Biochemist: The target is the curli assembly protein CsgC from Siccibacter turicensis: MPGWMLLAALASQISFHASQQGTAYILRPEVVVARNCRCGVMLEVIRHGQGGEIHSRQQRQLLLYAQRPQTLAQLRLTLEAHDDARVIVTVSDGESINIINEWRPTRPDGSAPARDKL

The starting minibinder is: MARLEVFSEGGFESAFLELDPDSDTPTMPPTVYGVDSVRSRLTRSGNTYRLVVEAERDGETERFETTIRLNR

In silico complex, binder last:
């Protein structure tokens, strides 16, 4: 595959690789940046449940390499039937890289997946 | 009971929080592994608990912050 086409086809982006293991969702947020950067990475998890709310935030700086997929975390979310959750990832270098994406669980009622990314 | 588990590659090895609806105090997870130093602080305001964990690894600082709000 030509290198220029790969760069043109793979802008900086955040993807969520999700699977379900019983009542748990296993989530692996992944980032691909268009160019090398020392980026700030923020991972937020917001869960609303019958017993209360949890809002977790993890921040760090990472060296990210152009066009190289890098897994940011592995999350295990155990959700009861009425629980709601959102996982938000932000990657920024304070310059031209400033990307954000959100994951929400797919409920077993057959409805559409979580809303589109911002 | 609500549980959150976070596993990070190259940073925090694991962290989790548990909520017990029969308890006024949430169970704290084990501390982060694989770091040069760690500092943590848990504070409470009403029904809200805030955990802040700061860790250093190879000269880089990482911060984990969790807020738990219990329904009475």
């Amino acid at each position: 595959m030509p290198g220029w086409m790969l760069l043109a086809a793979l802008a900086s982006q955040i993807s969520f690789h999700a699977s379900q293991q019983g009542t748990a969702y296993i989530l692996r947020p992944e980032v691909v940046v268009a160019r090398n950067c020392r980026c700030g990475v923020m991972l937020e998890v917001i869960r609303h449940g019958q017993g209360g709310e949890i809002h977790s935030r993890q921040q760090r700086q990472l060296l990210l390499y152009a066009q190289r997929p890098q897994t940011l975390a592995q999350l295990r979310l155990t959700l009861e039937a009425h629980d709601d959750a959102r996982v938000i990832v932000t990657v920024s270098d304070g310059e031209s890289i400033n990307i954000i994406n959100e994951w929400r669980p797919t409920r077993p009622d057959g409805s559409a997946p979580a809303r589109d990314k911002l | 009971m609500a549980r959150l588990e976070v596993f990070s590659e190259g940073g925090f090895e694991s962290a989790f929080l548990e909520l017990d609806p029969d308890s006024d105090t949430p169970t704290m997870p084990p501390t982060v592994y694989g770091v040069d130093s760690v500092r943590s602080r848990l504070t409470r305001s009403g029904n809200t608990y805030r955990l802040v964990v700061e860790a250093e690894r190879d000269g880089e600082t990482e911060r984990f912050e969790t807020t738990i709000r219990l329904n009475r």

Structural biologist: All the structures and binding outcomes we discuss are computed predictions, not measurements.

Biochemist: What does Leu4→Phe do in the binder's first strand?

Structural biologist: It is predicted to be neutral, so the starting design remains the parent, the best design so far. Leucine rests against target Val45 and Leu77, whereas phenylalanine meets Ile54, apparently an even exchange of hydrophobic contacts.

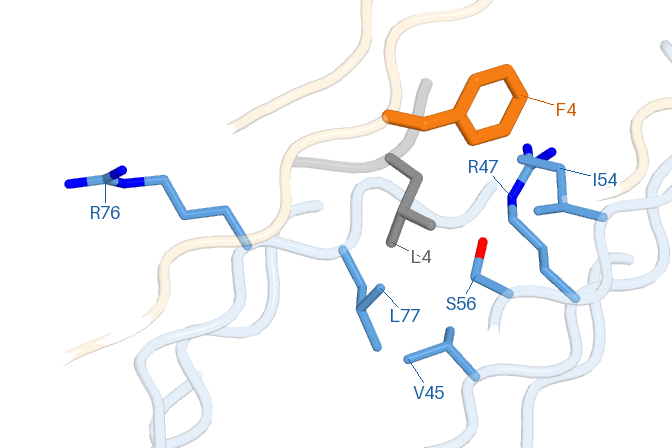
Leu4→Phe near target Val45, Ile54 and Leu77, with the old side chain gray, the new one orange and target residues blue. In every panel, a dashed line is a polar contact in that particular model; the text follows the consensus of the predictions, so the two can differ.

Biochemist: And Glu13→Leu, in the second strand?

Structural biologist: Predicted affinity increases, making this the parent. Glutamate has no stable contact, but Leu13 forms a backbone hydrogen bond with target Gln58. Binder Met1, Arg3 and Glu9 also gain backbone bonds, so the benefit may come from how the whole binder settles.

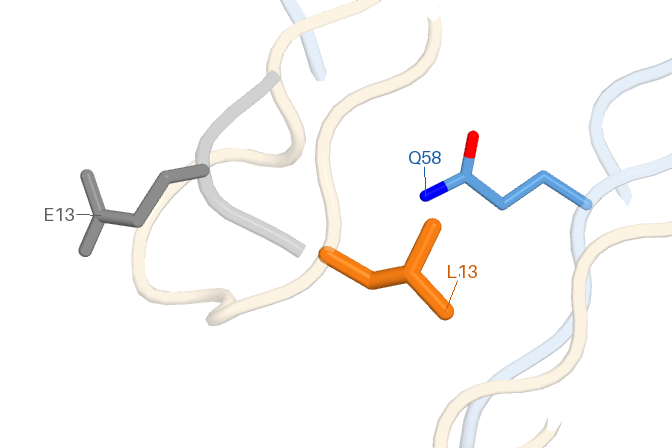
Glu13→Leu beside target Gln58, with the old binder overlaid on the new pose.

Biochemist: What about Glu62→Gln, in the sixth strand?

Structural biologist: It underperforms in silico and is dropped. Both side chains lie against target Arg60, but glutamine lacks the negative charge that probably suits that arginine. Binder Met1 and Arg3 also lose their backbone bonds.

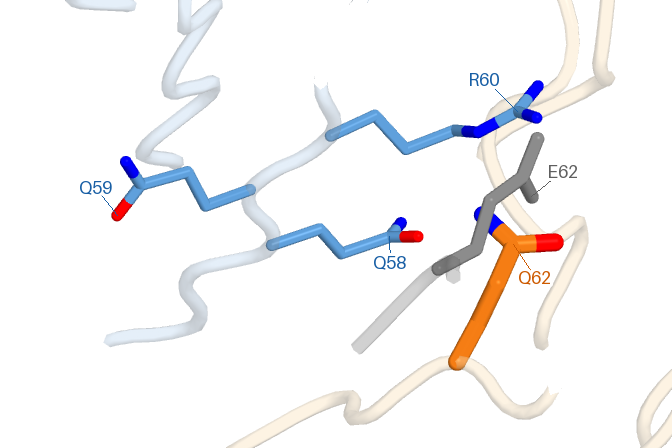
Glu62→Gln beside target Gln58, Gln59 and Arg60.

Biochemist: How does Leu13→Pro fare?

Structural biologist: It is predicted to destabilize the complex greatly, so leucine stays. The backbone bond to target Gln58 disappears, along with contacts at the binder's N-terminus. Proline has no amide hydrogen and restricts the backbone, which may distort this strand.

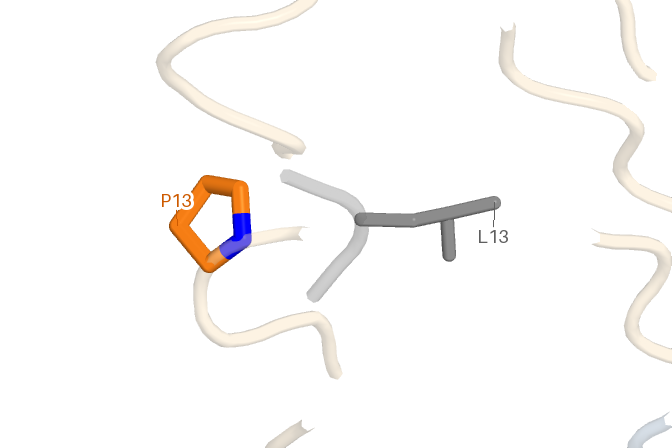
Leu13→Pro, with the old binder overlaid on the new pose.

Biochemist: Suppose one step combines Leu4→Phe, Glu5→Arg, Gly10→Leu and Thr67→Asp.

Structural biologist: That design is expected to be a stronger binder and becomes the parent. Phe4 now nestles against target Arg47, Ile54 and Leu79. Position 5 switches its backbone pairing from target Arg76 to Thr78, and binder Phe7 takes over Arg76, suggesting that the strand slides by two residues.

Leu10 covers target Gln58, Gln59 and Arg60, where glycine only grazes Arg60. In the sixth strand, Asp67 keeps the backbone pairing with target His55 and adds a salt bridge to Arg57. No single substitution can take the credit.

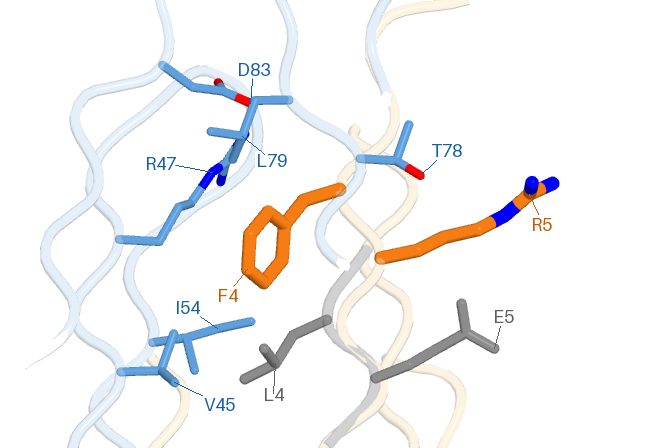
Leu4→Phe and Glu5→Arg near target Arg47, Ile54, Thr78 and Leu79, with the old binder overlaid.

Biochemist: What happens with Ser8→Gly, in the first strand?

Structural biologist: Predicted affinity decreases sharply, and serine is retained. It hydrogen-bonds to target Gln58 and sits against Leu75, while glycine scarcely reaches Gln58. Extra backbone flexibility may add to the cost.

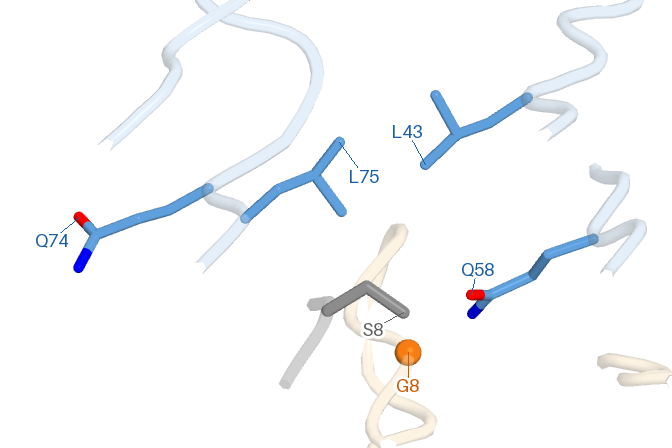
Ser8→Gly among target Leu43, Gln58, Gln74 and Leu75.

Biochemist: And Thr66→Ala, in the sixth strand?

Structural biologist: Predicted affinity is about unchanged, so the parent stands. Alanine gives up the hydrogen bond to target Ser56 but still leans on that residue, suggesting the hydroxyl is dispensable.

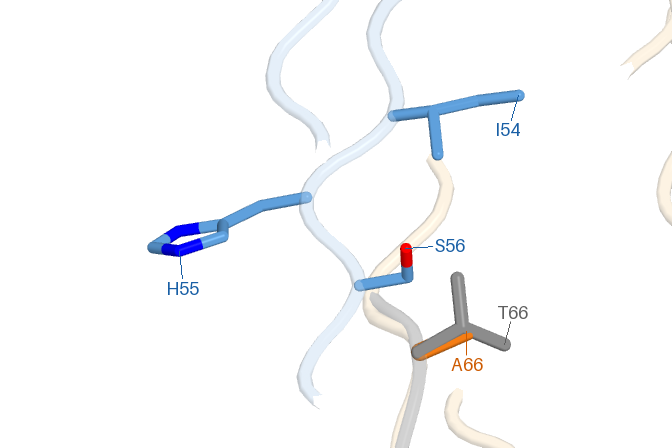
Thr66→Ala beside target Ile54, His55 and Ser56.

Biochemist: How about Ala2→Gln, Phe7→Thr, Leu10→Trp and Asn71→Glu together?

Structural biologist: The set is predicted to be strongly deleterious and is discarded. Loop residue 2 loses its hold on target Gln50 and Glu80, position 7 no longer pairs with Arg76, and Trp10 lies on Leu72 instead of Gln58 through Arg60. Glu71 preserves the loop's contacts with target Gly51 and Gly52. The first strand seems dislodged, though the responsible substitution is unclear.

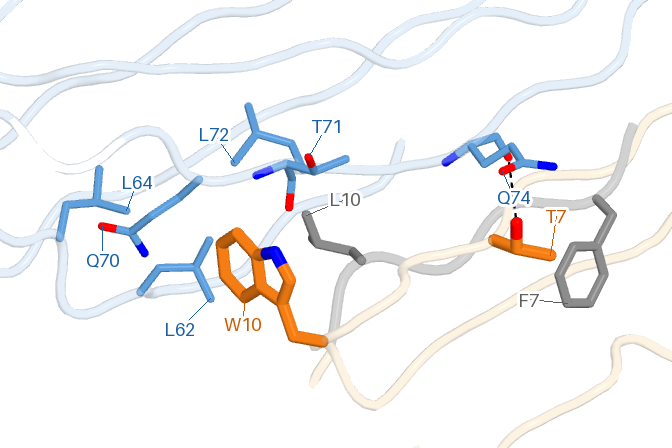
Leu10→Trp and Phe7→Thr near target Leu72 and Gln74, with the old binder overlaid.

Biochemist: What does Ser40→Ile do in the fourth strand?

Structural biologist: It performs like the parent in silico and is not kept. Neither residue makes a lasting contact with the target.

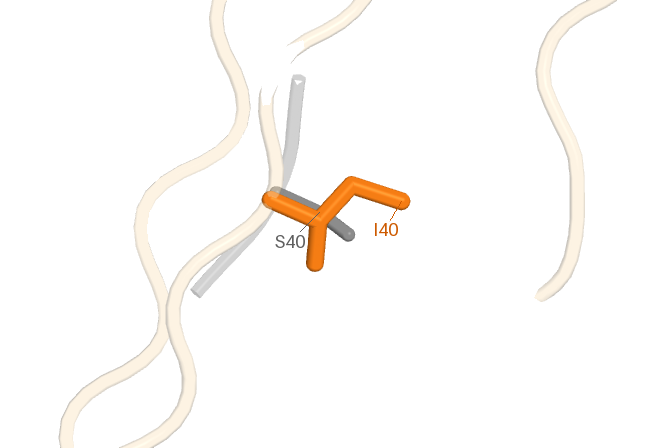
Ser40→Ile in the binder.

Biochemist: And Ser8→Phe?

Structural biologist: This is expected to be a much weaker binder, so it is set aside. The ring only brushes target Gln58, Leu75 and nearby residues, without serine's hydrogen bond. Binder Arg5 also loses its pairing with target Thr78, so the bulk may push the strand out of place.

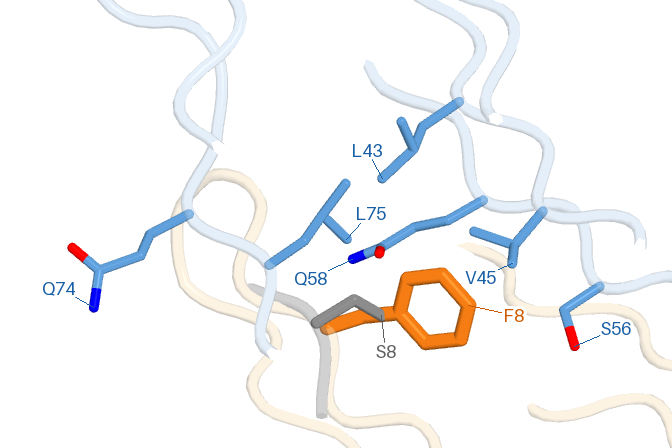
Ser8→Phe among target Ser56, Gln58, Gln74 and Leu75.

Biochemist: What comes of combining Ala2→Ile, Phe4→Leu, Phe7→Pro and Asp67→Thr?

Structural biologist: It underperforms badly in silico, leaving the parent in place. Ile2 lets go of the target, Leu4 keeps only a glancing contact with target Ile54, and Thr67 loses the bridge to Arg57. Pro7 has a backbone bond to target Gln58 in place of the Arg76 pairing. Proline plausibly disrupts the strand, but this step does not isolate it.

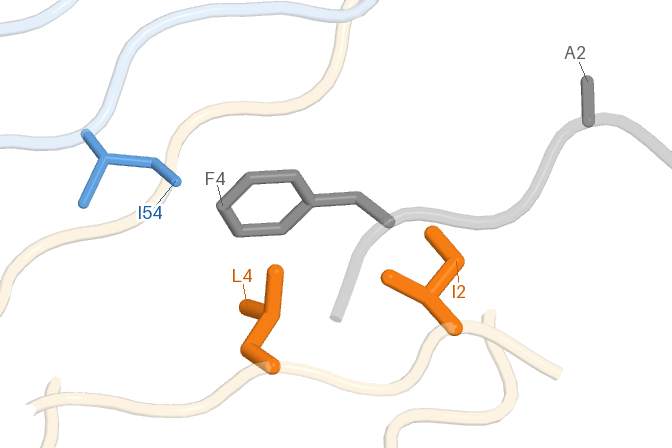
Phe4→Leu and Ala2→Ile with target Ile54 and the old binder overlaid.

Biochemist: What about Pro29→Arg, in the third strand?

Structural biologist: It is predicted to stabilize the complex greatly and is carried forward. The contacts do not explain this: neither residue steadily touches the target, and binder Ala2 even loses its contact with target Gln50. Removing a proline from a strand may help the binder's own fold.

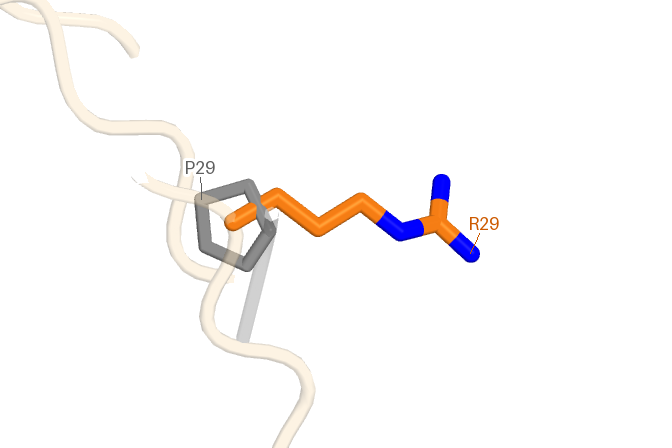
Pro29→Arg in the binder.

Biochemist: How does Asn71→Ser fare, in the C-terminal loop?

Structural biologist: Predicted affinity holds about level, and asparagine stays. Both residues pair with target Gly51 through the backbone. Serine trades packing against that glycine for a hydrogen bond to the backbone of target Gly52.

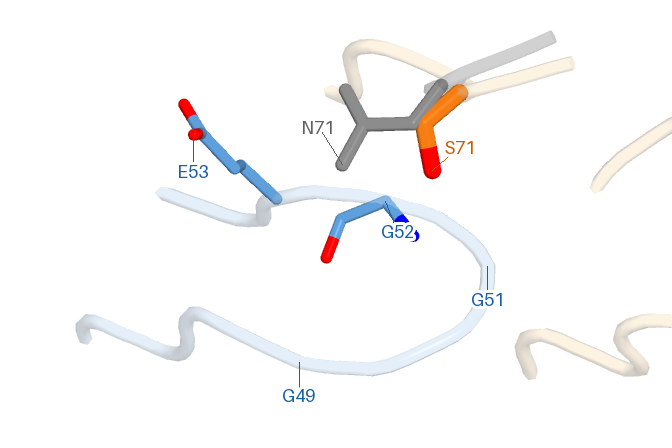
Asn71→Ser near target Gly51, Gly52 and Glu53.

Biochemist: And Asp67→Thr on its own?

Structural biologist: It is predicted to be neutral and is not adopted. The salt bridge to target Arg57 goes, while the backbone pairing with His55 remains. The bridge therefore seems to contribute little in this parent.

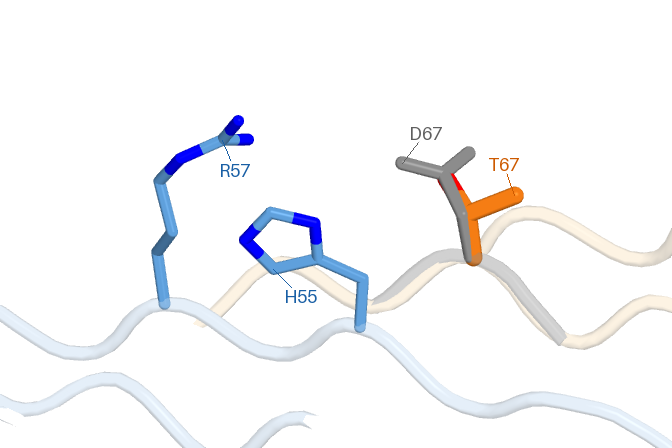
Asp67→Thr beside target His55 and Arg57.

Biochemist: What does Ser8→Asn do?

Structural biologist: Predicted affinity decreases, so serine remains. Although polar, asparagine merely skims target Gln58 and Gln74, reproducing neither the hydrogen bond nor the Leu75 contact. Size and geometry appear to matter as well as polarity.

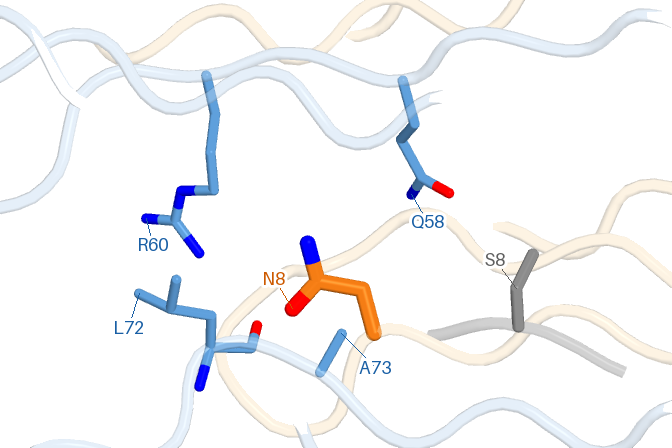
Ser8→Asn near target Gln58, Arg60, Leu72 and Ala73, with the old binder overlaid.

Biochemist: And Asp67→Asn?

Structural biologist: It roughly matches the parent in silico and does not replace it. Like threonine, asparagine pairs with target His55 without bridging to Arg57. Binder Arg50 also no longer sits close to that like-charged arginine, which might offset the loss.

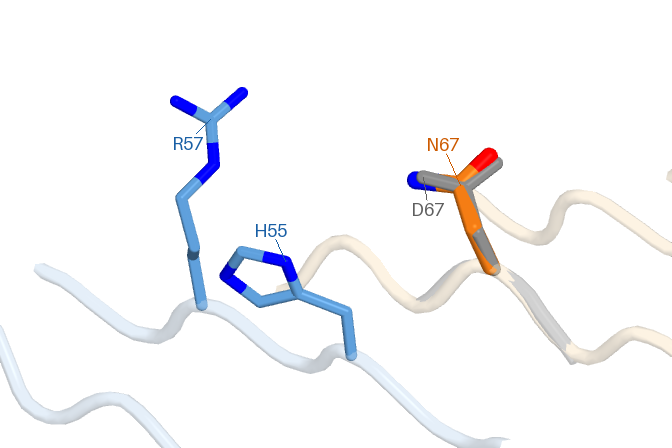
Asp67→Asn beside target His55 and Arg57.

Biochemist: What about Phe7→Ile, in the first strand?

Structural biologist: It is expected to bind about equally well, so phenylalanine stays. Backbone pairing with target Arg76 survives, although binder Thr66 loses its hydrogen bond to target Ser56. Isoleucine suits strands, and the aromatic ring seems unnecessary.

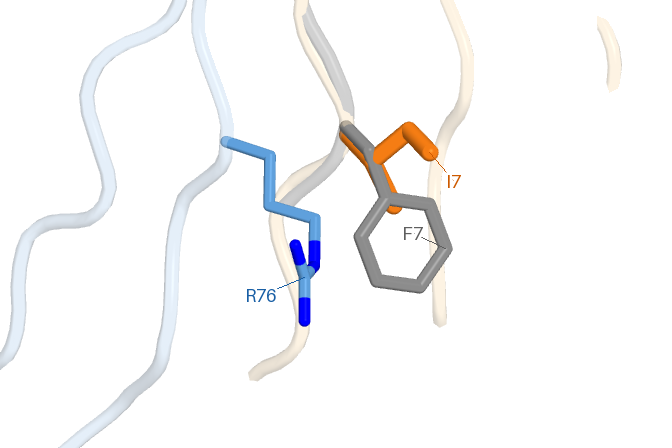
Phe7→Ile beside target Arg76.

Biochemist: Which design is best overall?

Structural biologist: The one carrying Leu4→Phe, Glu5→Arg, Gly10→Leu, Glu13→Leu, Pro29→Arg and Thr67→Asp. It far outperforms the start in silico, with a confidently predicted interface: MARFRVFSELGFLSAFLELDPDSDTPTMRPTVYGVDSVRSRLTRSGNTYRLVVEAERDGETERFETDIRLNR

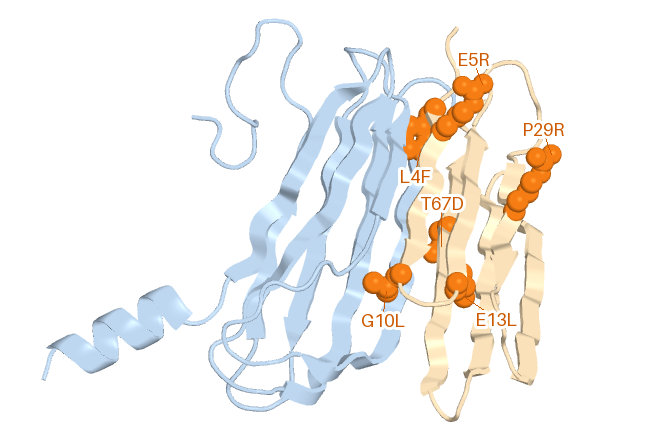
The final complex, with the target pale blue, the binder pale orange and side chains that differ from the start as orange spheres.

Biochemist: So what does this target want from a binder?

Structural biologist: The predictions favor two strands that pair with its backbone. Binder residues 5, 7 and 9 run along target Thr78, Arg76 and Gln74, while 63, 65, 67 and 69 follow target Gln59, Arg57, His55 and Glu53. Hydrophobic side chains accompany this pairing: binder Phe4, Val6, Leu17, Leu19 and Ile68 together cover target Val45, Ile54, Leu77 and Leu79, and binder Leu10 lies over target Gln58 through Arg60.

In the binder, they also favor a small, hydrogen-bonding serine at 8, leucine at 13, an acidic residue at 62 facing target Arg60, and arginine over proline at 29. Positions 40, 66, 67 and 71 tolerate the single substitutions tried, and 7 accepts isoleucine. They argue against glycine or larger residues at 8, proline in these strands, and changes that unseat the first strand.